Researcher: The target is an HK97 gp10 family phage protein from Nostocales.

Target sequence: MGKINIDLSKLNSVINKAFDVAVEAQAEAFQNAIVSDIWEWPRETLRQNSDVVSSPRDIYDTGELYDSLVISRTTNAAEYTWEADYAAIVHDGATTKSCTELPARPWTKVGLEECNASVIMQQQLNKYL

Starting minibinder: MKPSKIYMPSMNDGKKFLEKMKAEGYSDEKIAEVLKILQDFIKEFPFSYEPKKENEKYAKEMIEKMEKVVQ

Backbone model:
Amino acid sequence: MGKINIDLSKLNSVINKAFDVAVEAQAEAFQNAIVSDIWEWPRETLRQNSDVVSSPRDIYDTGELYDSLVISRTTNAAEYTWEADYAAIVHDGATTKSCTELPARPWTKVGLEECNASVIMQQQLNKYL
Amino acid sequence: MKPSKIYMPSMNDGKKFLEKMKAEGYSDEKIAEVLKILQDFIKEFPFSYEPKKENEKYAKEMIEKMEKVVQ
Repeated sequence: MGKINIDLSKLNSVINKAFDVAVEAQAEAFQNAIVSDIWEWPRETLRQNSDVVSSPRDIYDTGELYDSLVISRTTNAAEYTWEADYAAIVHDGATTKSCTELPARPWTKVGLEECNASVIMQQQLNKYL
Repeated sequence: MKPSKIYMPSMNDGKKFLEKMKAEGYSDEKIAEVLKILQDFIKEFPFSYEPKKENEKYAKEMIEKMEKVVQ
């Protein structure tokens, strides 16, 4: 920015761009968290002679959770919603009727740790200033 | 079953405040003071699982600080 010459039309354009960049970067971080192998847990298979046969289970699975992301934008916010029916159970965990514990796999918390939208927005604004 | 949601504010209220200041003929120096407040609020960009309450609180706090500059 020049000495005291503020172009509000340009500033508003930069703020809008910075928001859009941050929204998309954060979405990518959430989706990267979904495909991460940190959520894999072995599916125990009954064994007779100490052989454990397991397949890692992850939250990506068929891609339904990943594909269920809807980003709704308003003038005041962006809202990230995963509309898969089981999304809340995956995120928060559960105890099943058979008393099996399903672990919490909160991919949104991981995505928030991996992407700092404030830094992205400040970087975009600093390009103007 | 409710889908998982998370919420990110757009800073639009701060932009509107700056536009109003320019339309009302405030000096560029005053506008720069308010711009600094906007930049400070971007540093603490809130994500929330309870989006409408948190976004309204964030915007209200920002506007209250900006209003003090123009009193």

Modeller: All structures and effects here are computed predictions, assessed at the binding interface rather than measured.

Researcher: What does M8I do? The binder's strand residue M8 touches target F19, A22, V23 and A117, and pairs backbones with A78.

Modeller: Predicted binding is reduced, and the binder cannot be placed reliably. Shorter, branched isoleucine may fit this hydrophobic patch less well than flexible methionine.

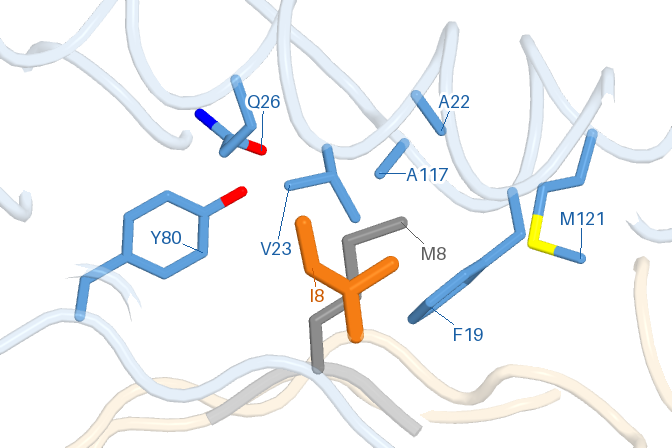
M8I, with the old side chain gray, the new one orange, and target residues, including F19, A22 and V23, blue. Here and below, any dashes link polar atoms that lie close in one sampled model; the description keeps to bonds found in a majority of the models.

Researcher: And I6M with S10M? I6 contacts target F30, Y80, T108 and L112; loop residue S10 touches target F19 and hydrogen-bonds to T75 and N76.

Modeller: Computed binding goes down. M6 pairs with target A78 instead of Y80, and M10 has no stable contact. The strand appears to slip by two residues, though neither substitution can be singled out.

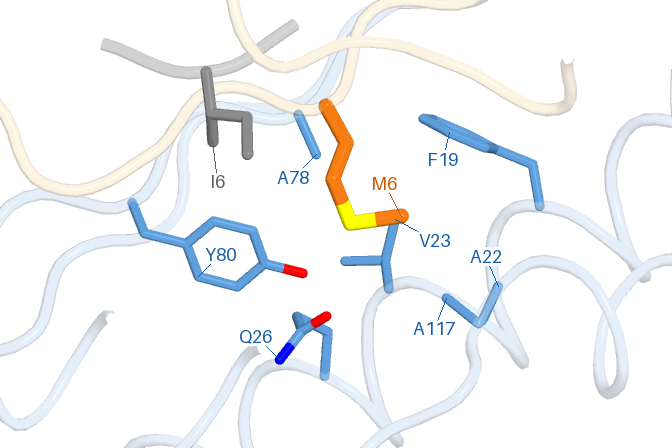
I6M near target F19, A78 and Y80, with the old binder overlaid on the new pose.

Researcher: What about F45Y with Y49N? In this loop, F45 meets target F19, A117 and S118, while Y49 meets target H91 and T108.

Modeller: This variant is expected to be a weaker binder. The pose moves, leaving Y45 just grazing target S118 and N49 grazing target L112. Added polarity and a lost ring may together loosen the loop.

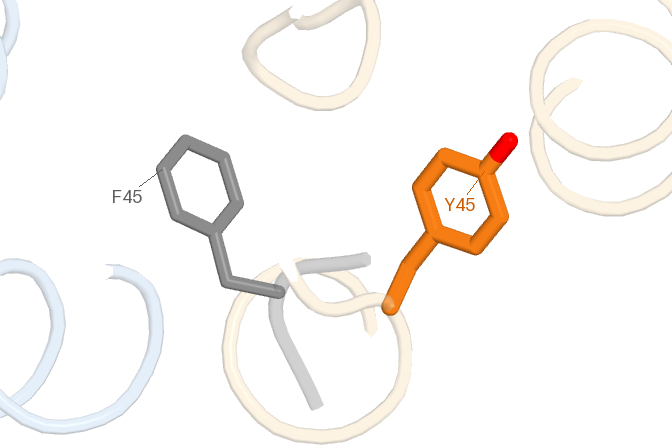
F45Y, with the old binder overlaid on the new pose and no target residue nearby.

Researcher: Strand residue P9 only brushes target F19, N76 and A77. How does P9L fare?

Modeller: Predicted binding drops, with no dependable placement. Those light contacts explain little; proline may shape the strand's end.

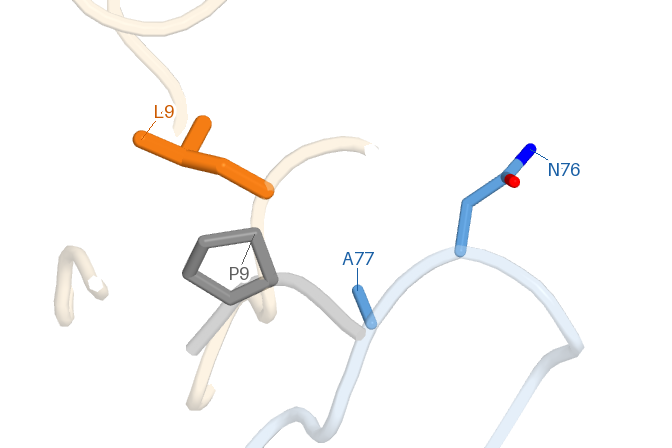
P9L near target N76 and A77, overlaid on the earlier pose.

Researcher: And P9M together with Y7N, where Y7 lies against target A77 and E79?

Modeller: Computed binding falls, and the docking is uncertain. Losing proline could again matter, as could replacing tyrosine with asparagine, a poorer strand former.

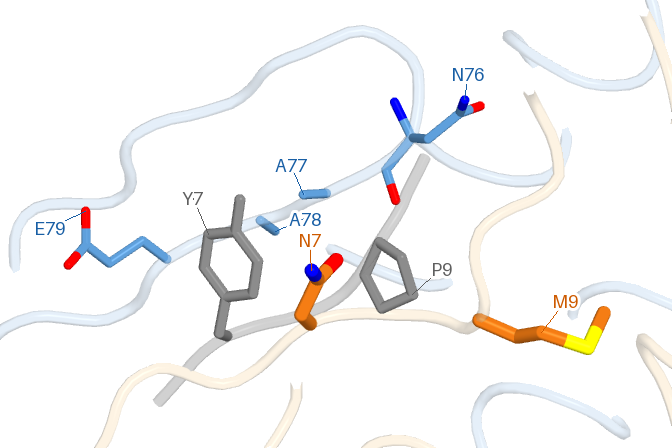
Y7N and P9M beside target N76, A77, A78 and E79.

Researcher: What happens with M8Q, at the hydrophobic patch around target F19 and V23?

Modeller: Predicted binding is reduced. In a shifted pose, Q8 touches target F19 and hydrogen-bonds to N16 and the N76 backbone. Glutamine approaches methionine's length, but its polar tip probably suits the patch poorly.

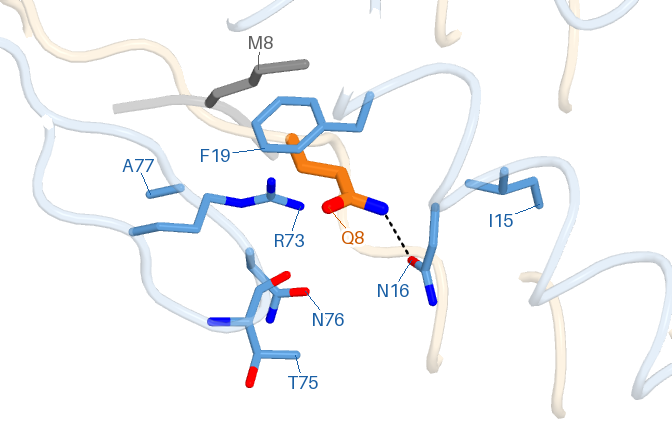
M8Q near target N16, F19 and N76, with the old binder overlaid on the new pose.

Researcher: How about S10V with E44R? S10 bonds to the target backbone at T75 and N76; the binder's loop residue E44 has no lasting contact.

Modeller: A weaker binder is expected, and its position is unresolved. Valine lacks serine's hydrogen-bonding hydroxyl, a plausible cause, although E44R may contribute.

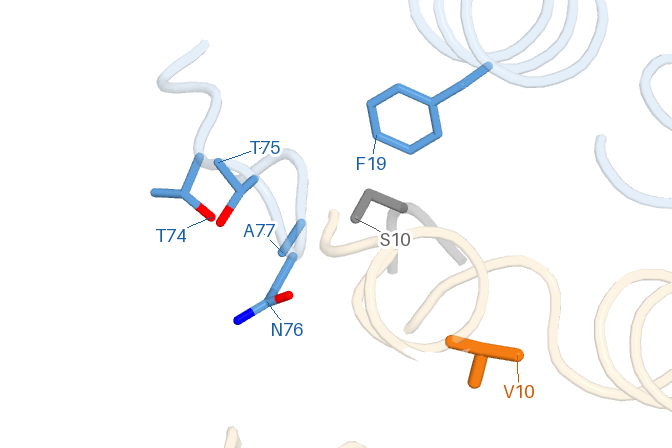
S10V near target F19, T75 and N76, overlaid on the earlier pose.

Researcher: In the binder's second helix, K43 touches target Q122 and its backbone bonds to S118. What does K43Y give?

Modeller: Computed binding goes down. Y43 still meets target Q122 but loses the S118 bond, and binder F45 loses target A117. The ring may disturb the adjoining loop.

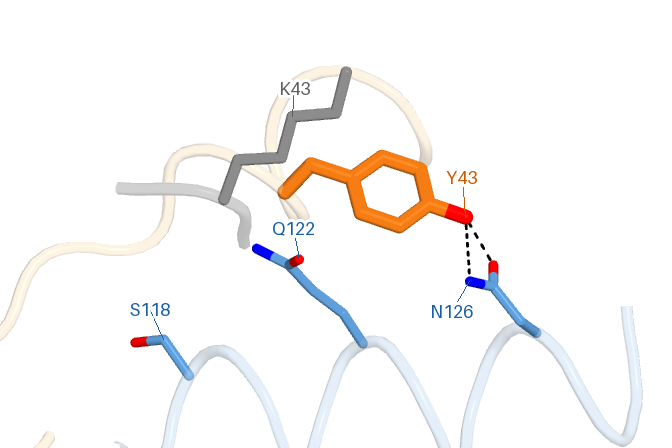
K43Y beside target S118, Q122 and N126.

Researcher: And Y7M with D28P? Y7 contacts target A77 and E79, while second-helix D28 skims target I4, N5 and I6.

Modeller: Predicted binding declines, and no clear arrangement emerges. Removing the aromatic ring or constraining the helix with proline could be responsible.

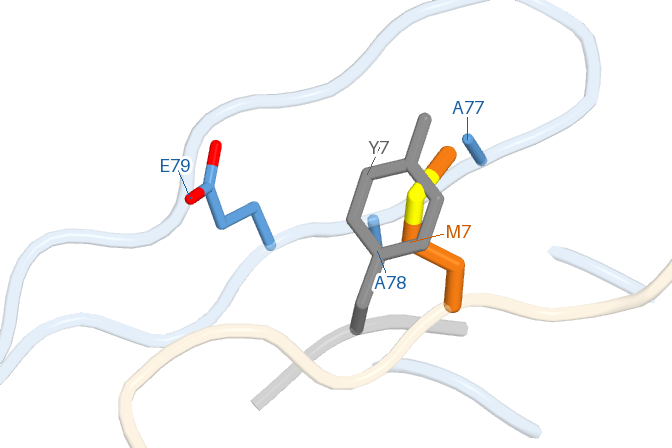
Y7M beside target A77, A78 and E79.

Researcher: Just before the binder's strand, P3 rests against target T81 and E83. What about P3I?

Modeller: It is expected to bind more weakly. I3 moves to target W82, and binder I6 and M8 pair with target A78 and N76. Proline may help keep the strand in register.

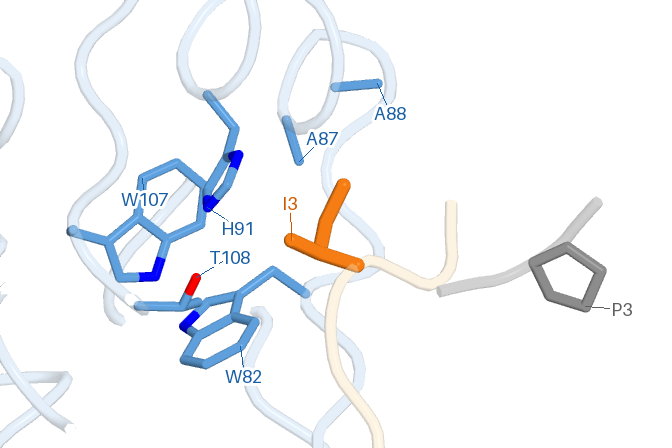
P3I near target W82, H91 and W107, with the old binder overlaid on the new pose.

Researcher: What does M8V do at the patch formed by target F19, A22, V23 and A117?

Modeller: Computed binding is lower, without a trustworthy pose. Together, the isoleucine, glutamine and valine variants suggest this position needs both reach and hydrophobicity.

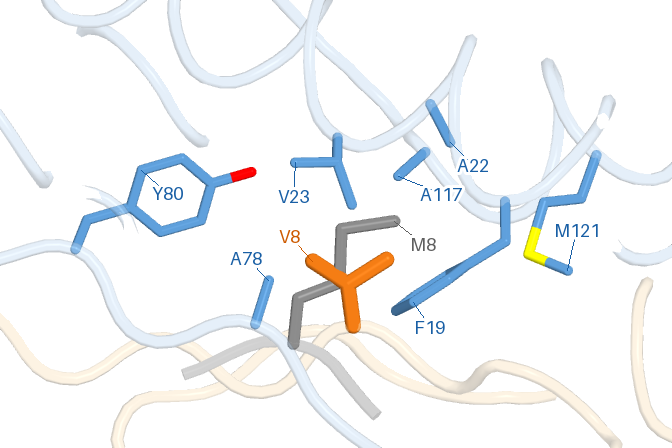
M8V among target F19, A22, V23 and A117.

Researcher: And L35R, where the second helix leans on target L11?

Modeller: Predicted binding is greatly reduced, and the binder's placement is uncertain. Burying a charge against a hydrophobic surface is probably costly.

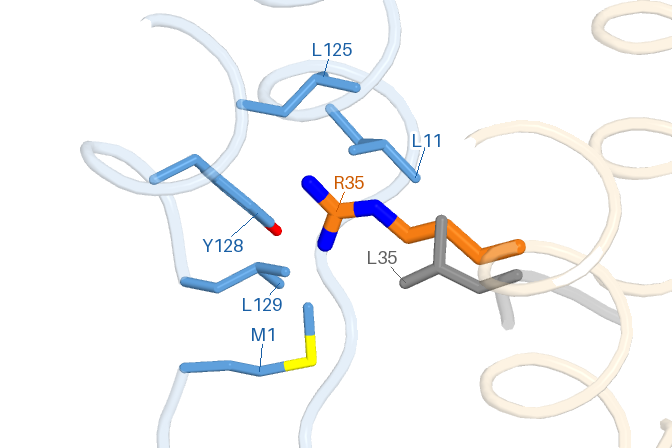
L35R near target L11, L125 and L129, overlaid on the earlier pose.

Researcher: First-helix K15 touches target N12 and I15 and hydrogen-bonds to N16. How does K15Y compare?

Modeller: Computed binding goes down. Y15 contacts target L8 and N12, bonding to the L8 backbone, while the pose shifts and binder K5 loses its salt bridge to target E79. Slender lysine may fit without displacing the strand.

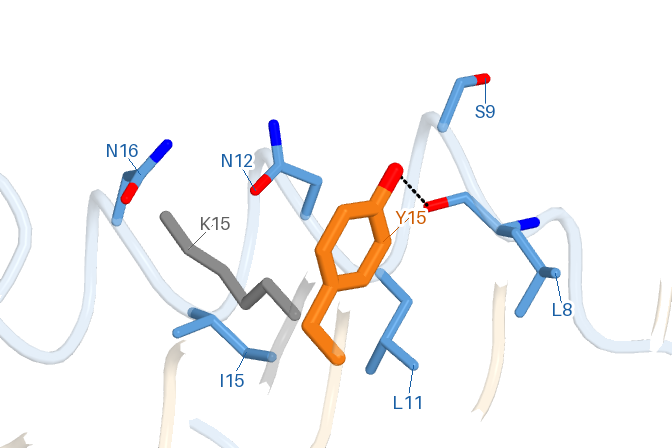
K15Y beside target L8, N12, I15 and N16.

Researcher: Strand residue S4 pairs backbones with target W82 and touches W107. What about S4L?

Modeller: This variant is expected to be a much stronger binder and becomes the baseline. L4 keeps the backbone bond and nestles among target W82, A87, A88, H91 and W107, apparently filling a largely hydrophobic pocket too big for serine. Binder K2 also gains backbone bonds to target D85 and A88.

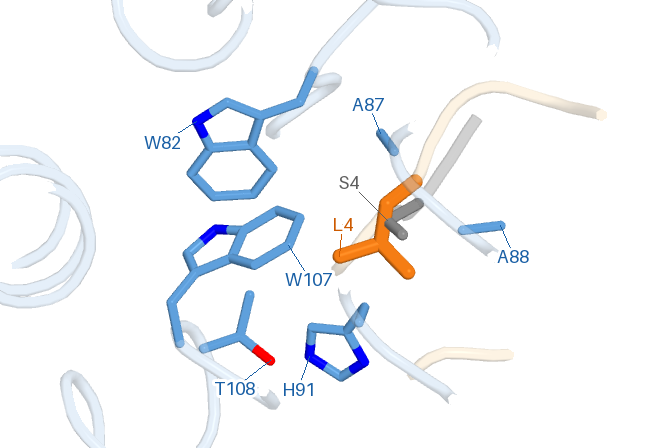
S4L among target W82, A87, A88, H91 and W107.

Researcher: What follows from P3M with L4M? P3 now touches target E83, and L4 occupies that pocket.

Modeller: Predicted binding falls sharply from the baseline. M3 makes only glancing contacts, and M4 moves to target F30, Y80 and L112. The slip resembles that with P3I, so methionine at position 4 cannot be blamed alone.

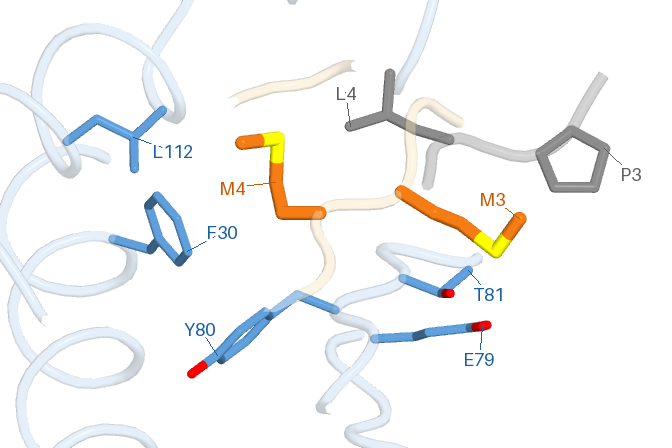
L4M and P3M near target F30, Y80 and T81, with the old binder overlaid on the new pose.

Researcher: And K52E with E61K? Neither the binder's loop residue K52 nor its third-helix E61 consistently touches the target.

Modeller: Computed binding goes up, and both join S4L in the baseline. Neither new residue makes steady target contact; binder I42 gains packing against target S118, while binder M8 loses target A117. The contacts don't explain the improvement.

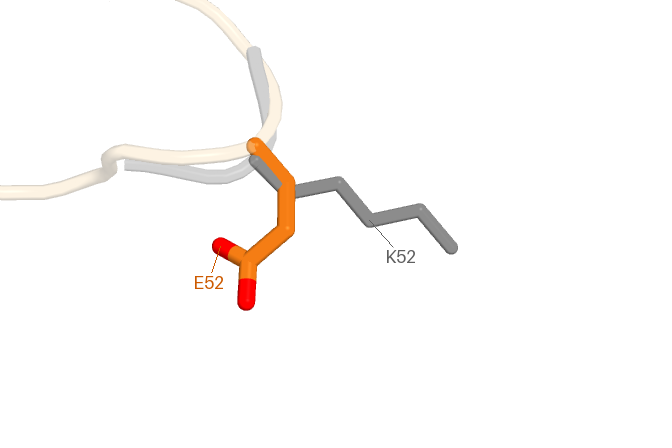
K52E, with no target residue close enough to draw.

Researcher: First-helix E19 contacts target L8 and N12, hydrogen-bonding to the latter. What does E19F do?

Modeller: Predicted binding is reduced. The phenylalanine touches both residues but cannot form that hydrogen bond, which suggests a polar side chain suits this spot.

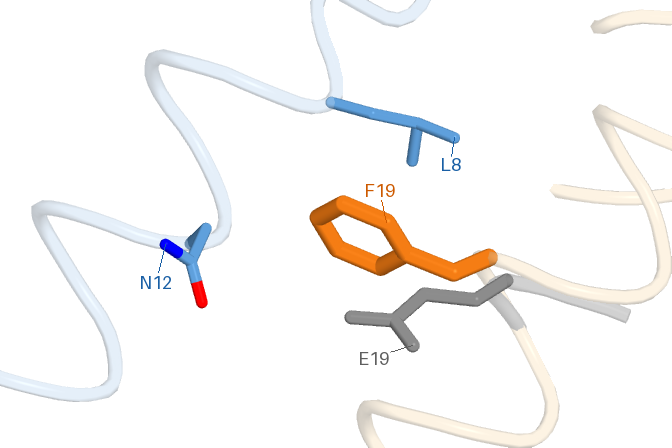
E19F beside target L8 and N12.

Researcher: What about P46L in the binder's loop with A59T in its third helix? Neither original residue has a regular target partner.

Modeller: A much weaker binder is expected. The replacements also lack steady contacts, yet binder L4 loses target A88 and binder N12 loses its bond to target T75. Altered loop shape or helix packing might be responsible, but the cause is unclear.

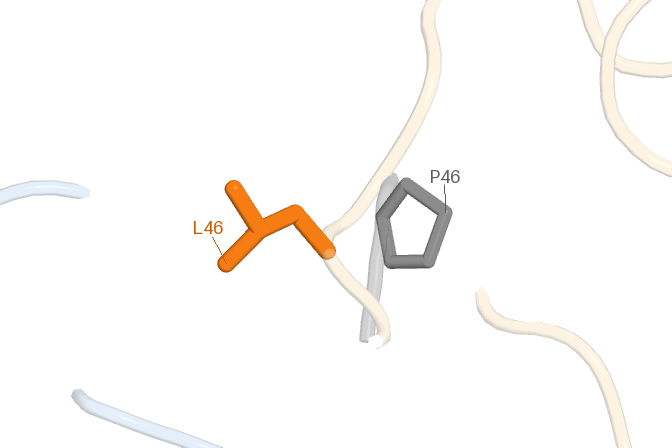
P46L, with no target residue close enough to draw.

Researcher: Which design is best overall?

Modeller: The one carrying S4L, K52E and E61K. Its predicted binding is greatly improved over the start, with a confidently modelled interface.

Final sequence: MKPLKIYMPSMNDGKKFLEKMKAEGYSDEKIAEVLKILQDFIKEFPFSYEPEKENEKYAKKMIEKMEKVVQ

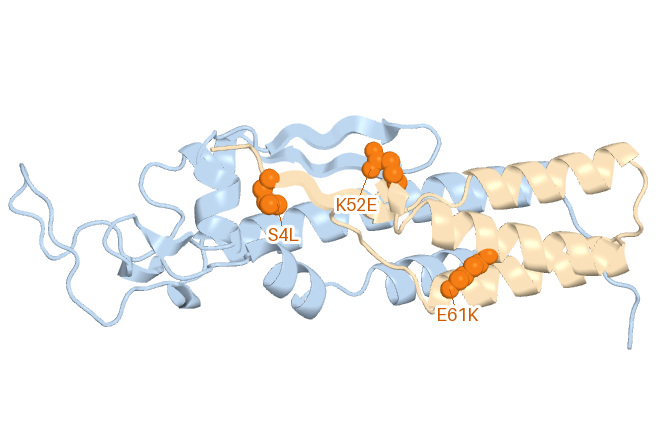
The final complex, with the target pale blue, the binder pale orange, and S4L, K52E and E61K as orange spheres.

Researcher: What does this target want from a binder?

Modeller: The predictions favor a strand whose positions 4, 6 and 8 pair with target W82, Y80 and A78. They favor leucine at 4 for the target's W82 and W107 pocket, isoleucine at 6 against target F30, and long, nonpolar methionine at 8 against target F19 and V23.

Around that strand, they favor hydrophobic binder L35 against target L11, the binder's aromatic F45, F47 and Y49, and hydrogen bonding from its S10, K15 and E19. The K52E and E61K pair helps for unexplained reasons.

They disfavor charge at binder position 35, short or polar residues at 8, aromatic rings at 15, 19 or 43, and changes that slide the strand. Binder prolines 3, 9 and 46 seem worth keeping, although the evidence for P46 comes only from a paired substitution.